An aspartate in a loop marks one end of the largely helical site examined here, on an MmcQ/YjbR family DNA-binding protein from Gammaproteobacteria. The binder is a 65-residue minibinder that meets this site with two helices. All structures and effects described are computed predictions, and none has been measured.

Target sequence: MSRNPQSSSVKRRFAAAAKAAAERFPGIEVSTSYGTLAIKVKGKFMARLRTEAEGWLAIKCDFIDREILLQAAPHVFHLTPHYENYPMILVDLAAIDKGVLLEVIERAWRMTASEKAVRDWDAQHGPGAAEKPPARKRRTLKKRTARRKREERYG

Starting binder sequence: QPARRARASRLALITLREARELIKSAQRRSPDPDAVAREVLEFLRQRRRRRERRRRRFDARDRRR

Folding the sequences together gives this model.
Amino acid sequence: MSRNPQSSSVKRRFAAAAKAAAERFPGIEVSTSYGTLAIKVKGKFMARLRTEAEGWLAIKCDFIDREILLQAAPHVFHLTPHYENYPMILVDLAAIDKGVLLEVIERAWRMTASEKAVRDWDAQHGPGAAEKPPARKRRTLKKRTARRKREERYG
Amino acid sequence: QPARRARASRLALITLREARELIKSAQRRSPDPDAVAREVLEFLRQRRRRRERRRRRFDARDRRR
């Protein structure tokens, strides 16, 4: 049985993207979706690695942002007919600047996470937020990344 | 609510027009496509923040009525 095998460099880039997401945003999970590697937020789909030789990341992106990004940076952002009617954009992980990728990931996370999780994250990391002492890192992250866990409800 | 949907569609058209102008300007400032992408993403971030501030003002006004 023959498949479109993903190269090890494509899988490494996916792993780096997923790691970067998990370090910054709560609820990030790596799993399999339709036989390929995927990133989810609390079980909800956010992104998956395509099986085609290019190895582009399909990631959530609202239709307006997608139209803008496709125009602004067509060397990085792509679309195929399969995704036309879904709020998704294709990202060339080999070509994208790391800072641009992190912005795209944040936007996808905001589309996927609950409204409460987004509000909690903004309260801890948004402009004017009081700096919080670092929580103990058990399963997440880096400074400025959201805490893990649902302790985000407030007390 | 039809009025809410109609307003959202109009804001989308305004946003697309603004983004096209920004892309043209950014391309004139730099041949680097990564720089253009960064400017566009900053525009989208500011758009999101303006929408969130407007929502908060609306919600606060509604509560004080």

Each design adds a mutation to the template, the best binder so far, and is compared with it.

## Design 1: Arg49→Phe

Binder Arg49, in helix 2, grazes target Pro127. The predicted effect of phenylalanine on affinity is detrimental. Phe49 finds no lasting contact, and binder Glu52 no longer lies near target Asp122. Shedding that like-charge pairing should help, so the contacts explain the result poorly.

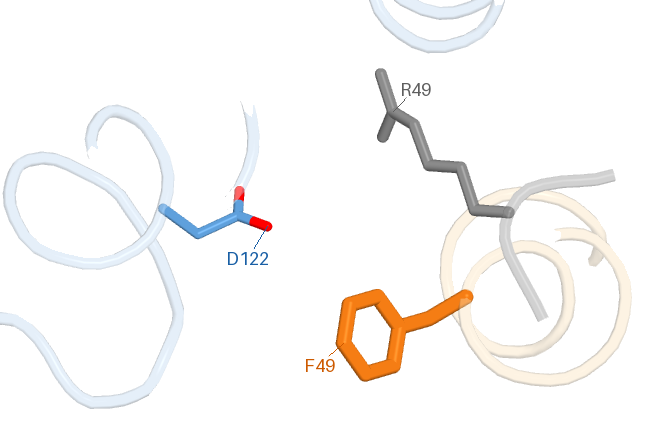
Arg49→Phe and target Asp122, with the old binder overlaid on the new pose (old side chain gray, new orange, target residues blue). The close-ups each come from a single predicted structure, whose polar contacts are dashed; the discussion ignores those that don't recur across predictions.

## Design 2: Leu44→Asp

Binder Leu44, in helix 2, packs against target Asp65 and Arg107. With aspartate here, the complex is predicted to form far less readily. No reliable pose emerges. The mutation probably sacrifices nonpolar packing while placing a negative charge beside Asp65.

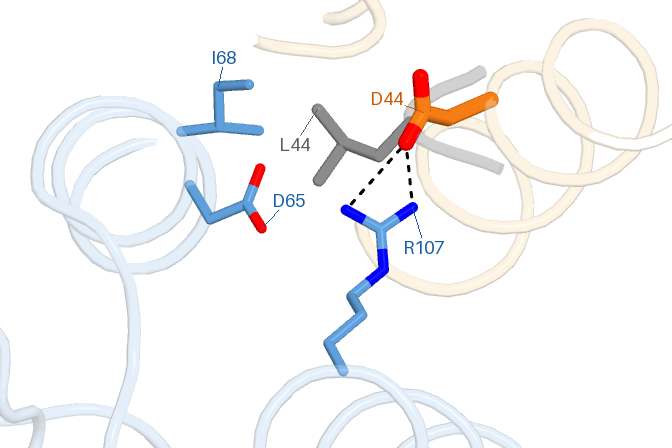
Leu44→Asp with target Asp65, Ile68 and Arg107.

## Design 3: Phe58→Trp

Binder Phe58, late in helix 2, has no persistent contact with the target. Predicted binding under Phe58→Trp is preserved. The larger ring also stays clear of the interface, which likely explains the indifference.

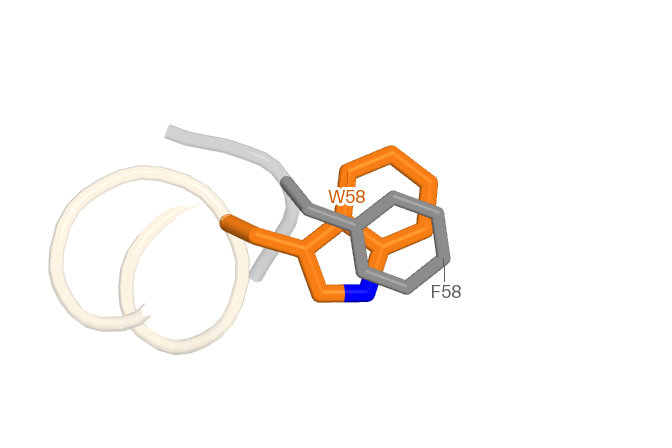
Phe58→Trp, with no target residue near enough to show.

## Design 4: Leu44→Ser

Serine, small and uncharged, replaces the binder leucine that rests on target Asp65 and Arg107. The expected effect on affinity is strongly detrimental. The binder again has no dependable placement, suggesting that lost packing suffices to unsettle it without any charge repulsion.

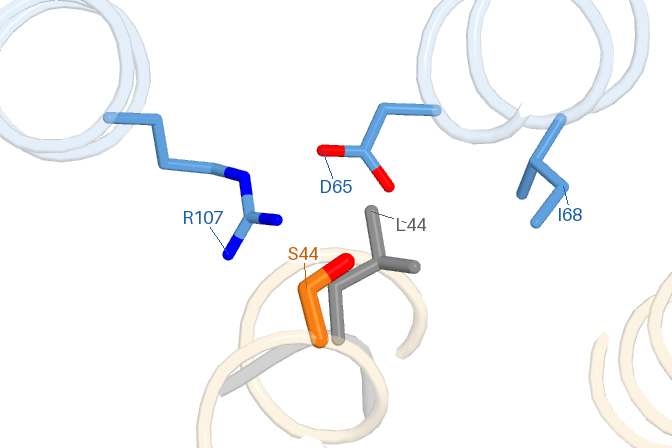
Leu44→Ser, overlaid on the template pose, with target Asp65, Ile68 and Arg107.

## Design 5: Leu41→Phe

Binder Leu41, in helix 2, lies against target Leu69, Val100 and Glu103. If it becomes phenylalanine, the complex is predicted to form less readily. The ring keeps those neighbours and also reaches target Phe77, Val104 and Arg107. The wider contact may reflect crowding in a space better suited to leucine.

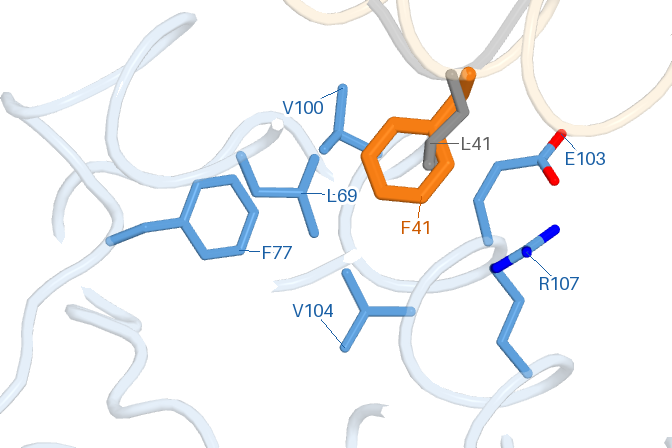
Leu41→Phe among target Leu69, Phe77, Val100, Glu103, Val104 and Arg107.

## Design 6: Arg20→Ala

Binder Arg20, in helix 1, brushes target Glu67 and Gln71. Modelled binding under Arg20→Ala is improved, and this design becomes the template. Ala20 retains only a marginal contact with Gln71, so no new interaction accounts for the gain. Removing a long, flexible cation that forms no steady salt bridge may be what helps.

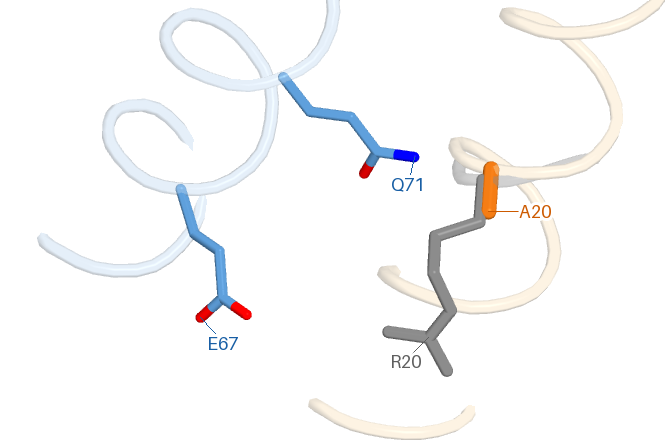
Arg20→Ala beside target Glu67 and Gln71.

## Design 7: Leu44→Phe

Phenylalanine offers a larger nonpolar group where binder Leu44 meets target Asp65 and Arg107. The computed effect on affinity is strongly detrimental. The pose cannot be established with confidence. Hydrophobicity alone appears insufficient, and a rigid, flat ring may not fit where branched leucine does.

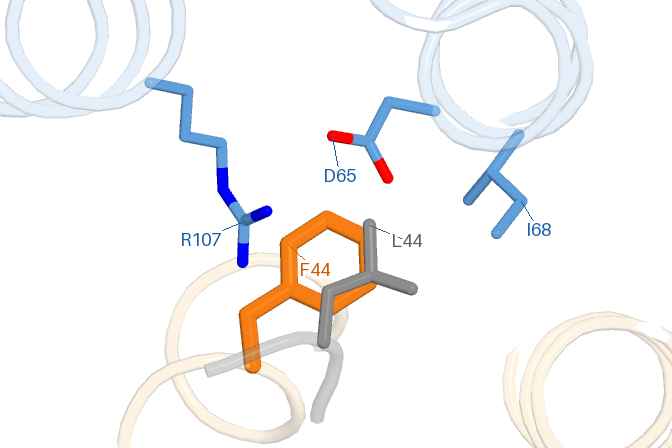
Leu44→Phe with target Asp65, Ile68 and Arg107.

## Design 8: Leu44→Lys

Lysine puts a positive charge in place of binder Leu44, next to target Asp65 and Arg107. The complex is predicted to form far less readily, and the pose is again uncertain. Possible pairing with Asp65 does not compensate. Together, the substitutions here suggest a need for both the shape and the nonpolar character of leucine.

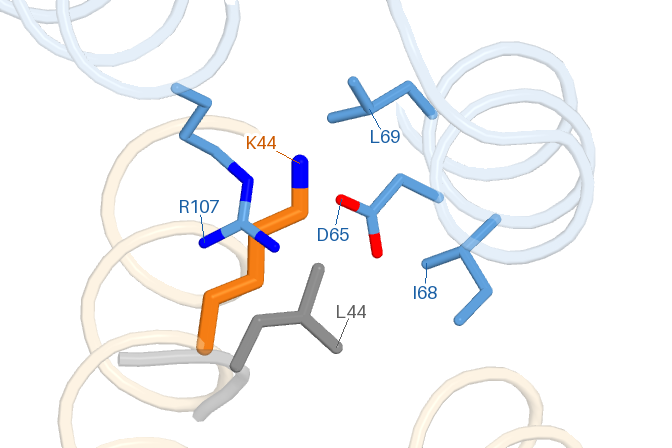
Leu44→Lys, overlaid on the template pose, with target Asp65, Ile68, Leu69 and Arg107.

## Design 9: Ala20→Glu

Binder Ala20 makes only glancing contact with target Gln71. Predicted binding under Ala20→Glu is preserved, and the template keeps alanine. Glu20 touches Gln71 just as lightly. The earlier gain therefore seems to come from losing arginine rather than from the small size of alanine.

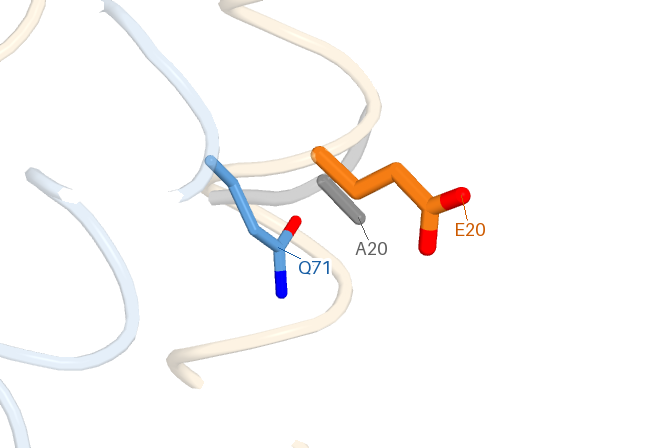
Ala20→Glu beside target Gln71.

## Design 10: Val36→Ile

Binder Val36, early in helix 2, sits against target Ala72. No appreciable effect on affinity is expected from isoleucine. Ile36 keeps this contact, although the pose shifts and binder Arg49 leaves target Pro127. Either branched side chain seems able to cover the small alanine.

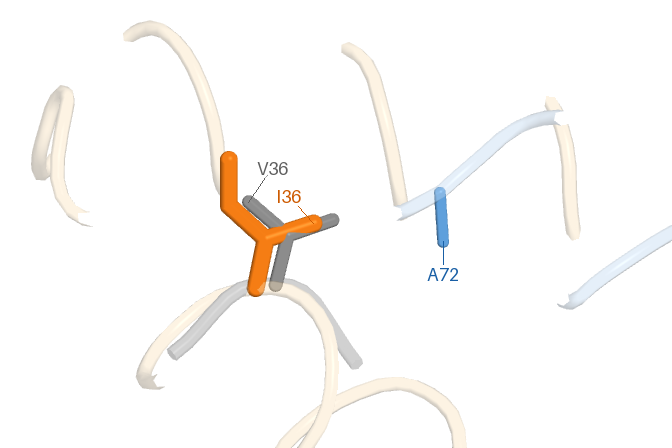
Val36→Ile against target Ala72.

## Design 11: Arg38→Thr

Binder Arg38, in helix 2, forms a salt bridge with target Asp97, the loop aspartate, and packs against Val100. With threonine, the complex is predicted to form less readily. Thr38 loses the bridge and scarcely reaches Val100, so both the charge and the length of arginine probably matter.

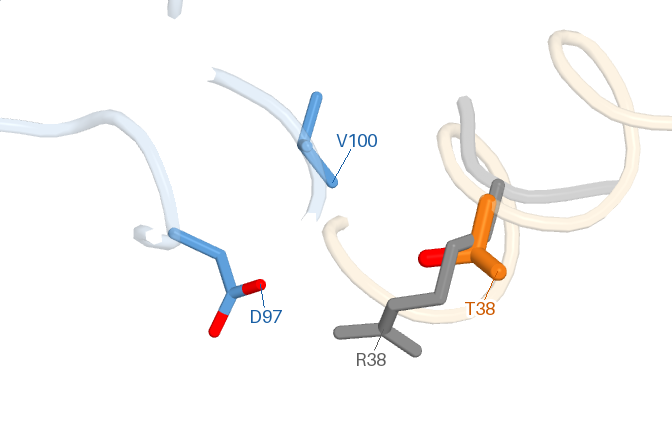
Arg38→Thr with target Asp97 and Val100.

## Design 12: Gln27→His

Binder Gln27, in helix 1, makes no consistent contact with the target. Modelled binding under Gln27→His is preserved. His27 just reaches target Ala72, apparently too lightly to contribute.

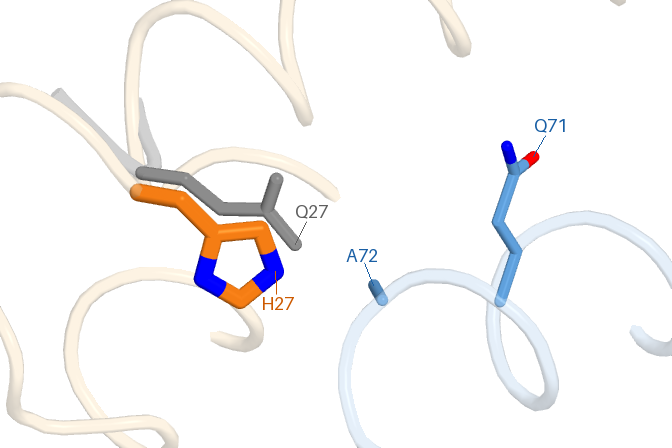
Gln27→His near target Gln71 and Ala72.

## Design 13: Arg53→Ser

Binder Arg53 lies in the arginine-rich stretch of helix 2, without a stable partner on the target. Serine is expected to have essentially no effect on affinity. The pose shifts, but Ser53 likewise engages nothing, consistent with a position outside the interface.

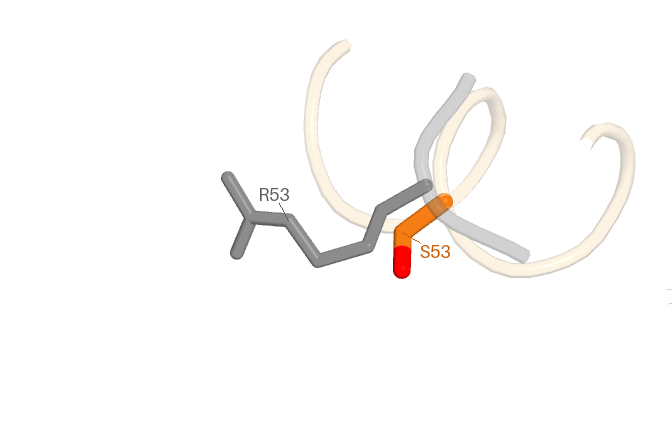
Arg53→Ser, with the old binder overlaid on the new pose and no target residue near enough to show.

## Design 14: Val40→Leu

Binder Val40, in helix 2, packs against target Ile68. If it becomes leucine, the complex is predicted to form less readily. The binder adopts a different pose, with Leu40 on target Ile64. The longer side chain probably cannot fit the original spacing between the helices.

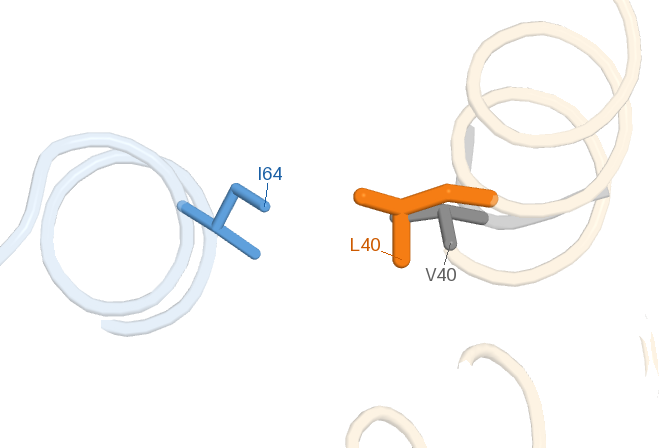
Val40→Leu and target Ile64, with the old binder overlaid on the new pose.

## Design 15: Arg53→Asn

Asparagine replaces binder Arg53, which has no steady hold on the target. Predicted binding is preserved. Asn53 also forms no lasting contact, and, as with serine, the positive charge appears dispensable.

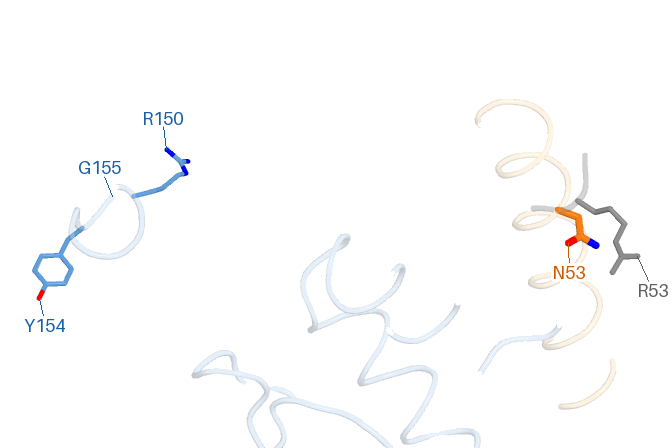
Arg53→Asn with target Arg150, Tyr154 and Gly155.

## Design 16: Asp34→Asn

Binder Asp34, near the start of helix 2, packs against target Asp97 and hydrogen-bonds to its backbone. The predicted effect of asparagine on affinity is strongly beneficial, and this design becomes the template. Asn34 hydrogen-bonds to the backbone of target Ala95 and Asp97, and packs against Ile96, Asp97 and Val100. Binder Pro33 gains contact with target Val76, while binder Asp32 comes near the like-charged Asp97. The neutral amide probably relieves repulsion at position 34 and supplies a hydrogen-bond donor that aspartate lacks.

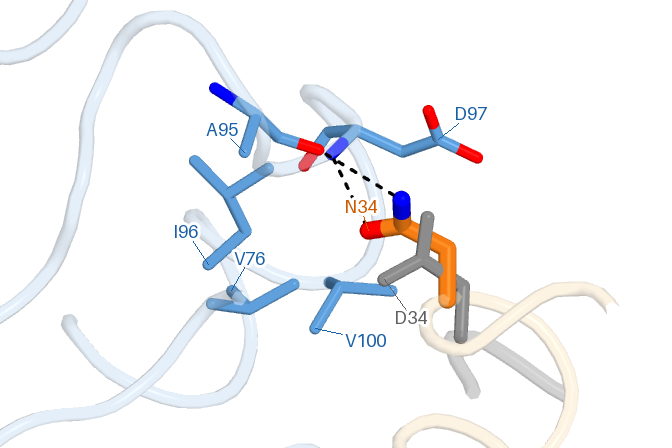
Asp34→Asn with target Val76, Ala95, Ile96, Asp97 and Val100.

## Design 17: Ala37→Ser

Binder Ala37, in helix 2, lightly touches target Ala73, Phe77 and Val100. With serine, the complex is predicted to form about as readily. Ser37 packs against Val100, while binder Val40 loses contact with target Ala72. These small changes may offset each other.

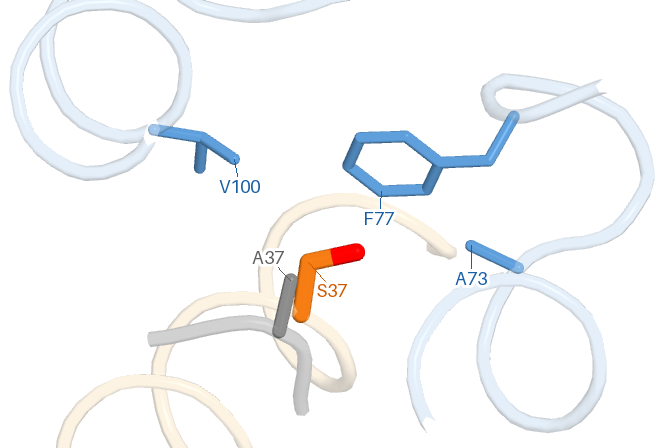
Ala37→Ser with target Ala73, Phe77 and Val100.

## Final design and site preferences

The best binder is design 16, carrying Arg20→Ala/Asp34→Asn. Its interface is modelled with confidence, and its predicted binding is far better than that of the starting binder.

Final binder sequence: QPARRARASRLALITLREAAELIKSAQRRSPDPNAVAREVLEFLRQRRRRRERRRRRFDARDRRR

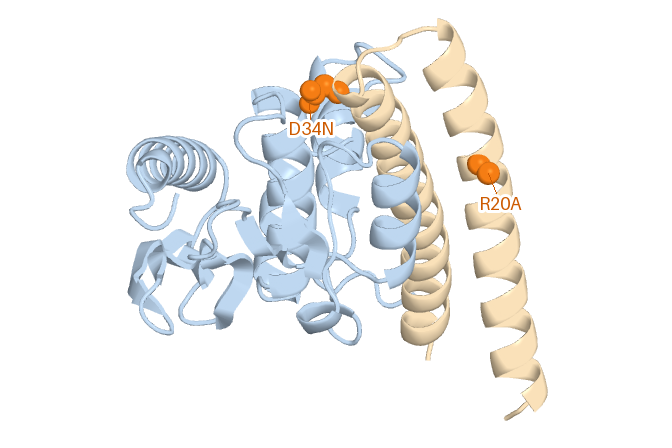
The final complex, with the target pale blue, the binder pale orange and the side chains of Arg20→Ala/Asp34→Asn as orange spheres.

The predictions favor closely fitted aliphatic side chains along binder helix 2: Leu44 at target Asp65, Leu41 at Leu69 and Glu103, and Val40 at Ile68 and Ala72. Position 44 is the most sensitive, tolerating none of the charged, small or aromatic replacements tried. Binder Ala12, Leu16, Ala19 and Ile23 add packing along the target helix from Ile64 to Ala72, and Arg45 forms salt bridges with target Glu103 and Glu106, although these positions are untested.

At the target loop around Asp97, the predictions favor a neutral amide at binder position 34 to bond with the backbone, and arginine at 38 to pair with the carboxylate. They also favor retaining Arg49, while binder positions 27, 36, 37, 53 and 58 accept the mutations tried. They disfavor aspartate at 34, arginine at 20, added bulk at 40 or 41, and giving up leucine at 44.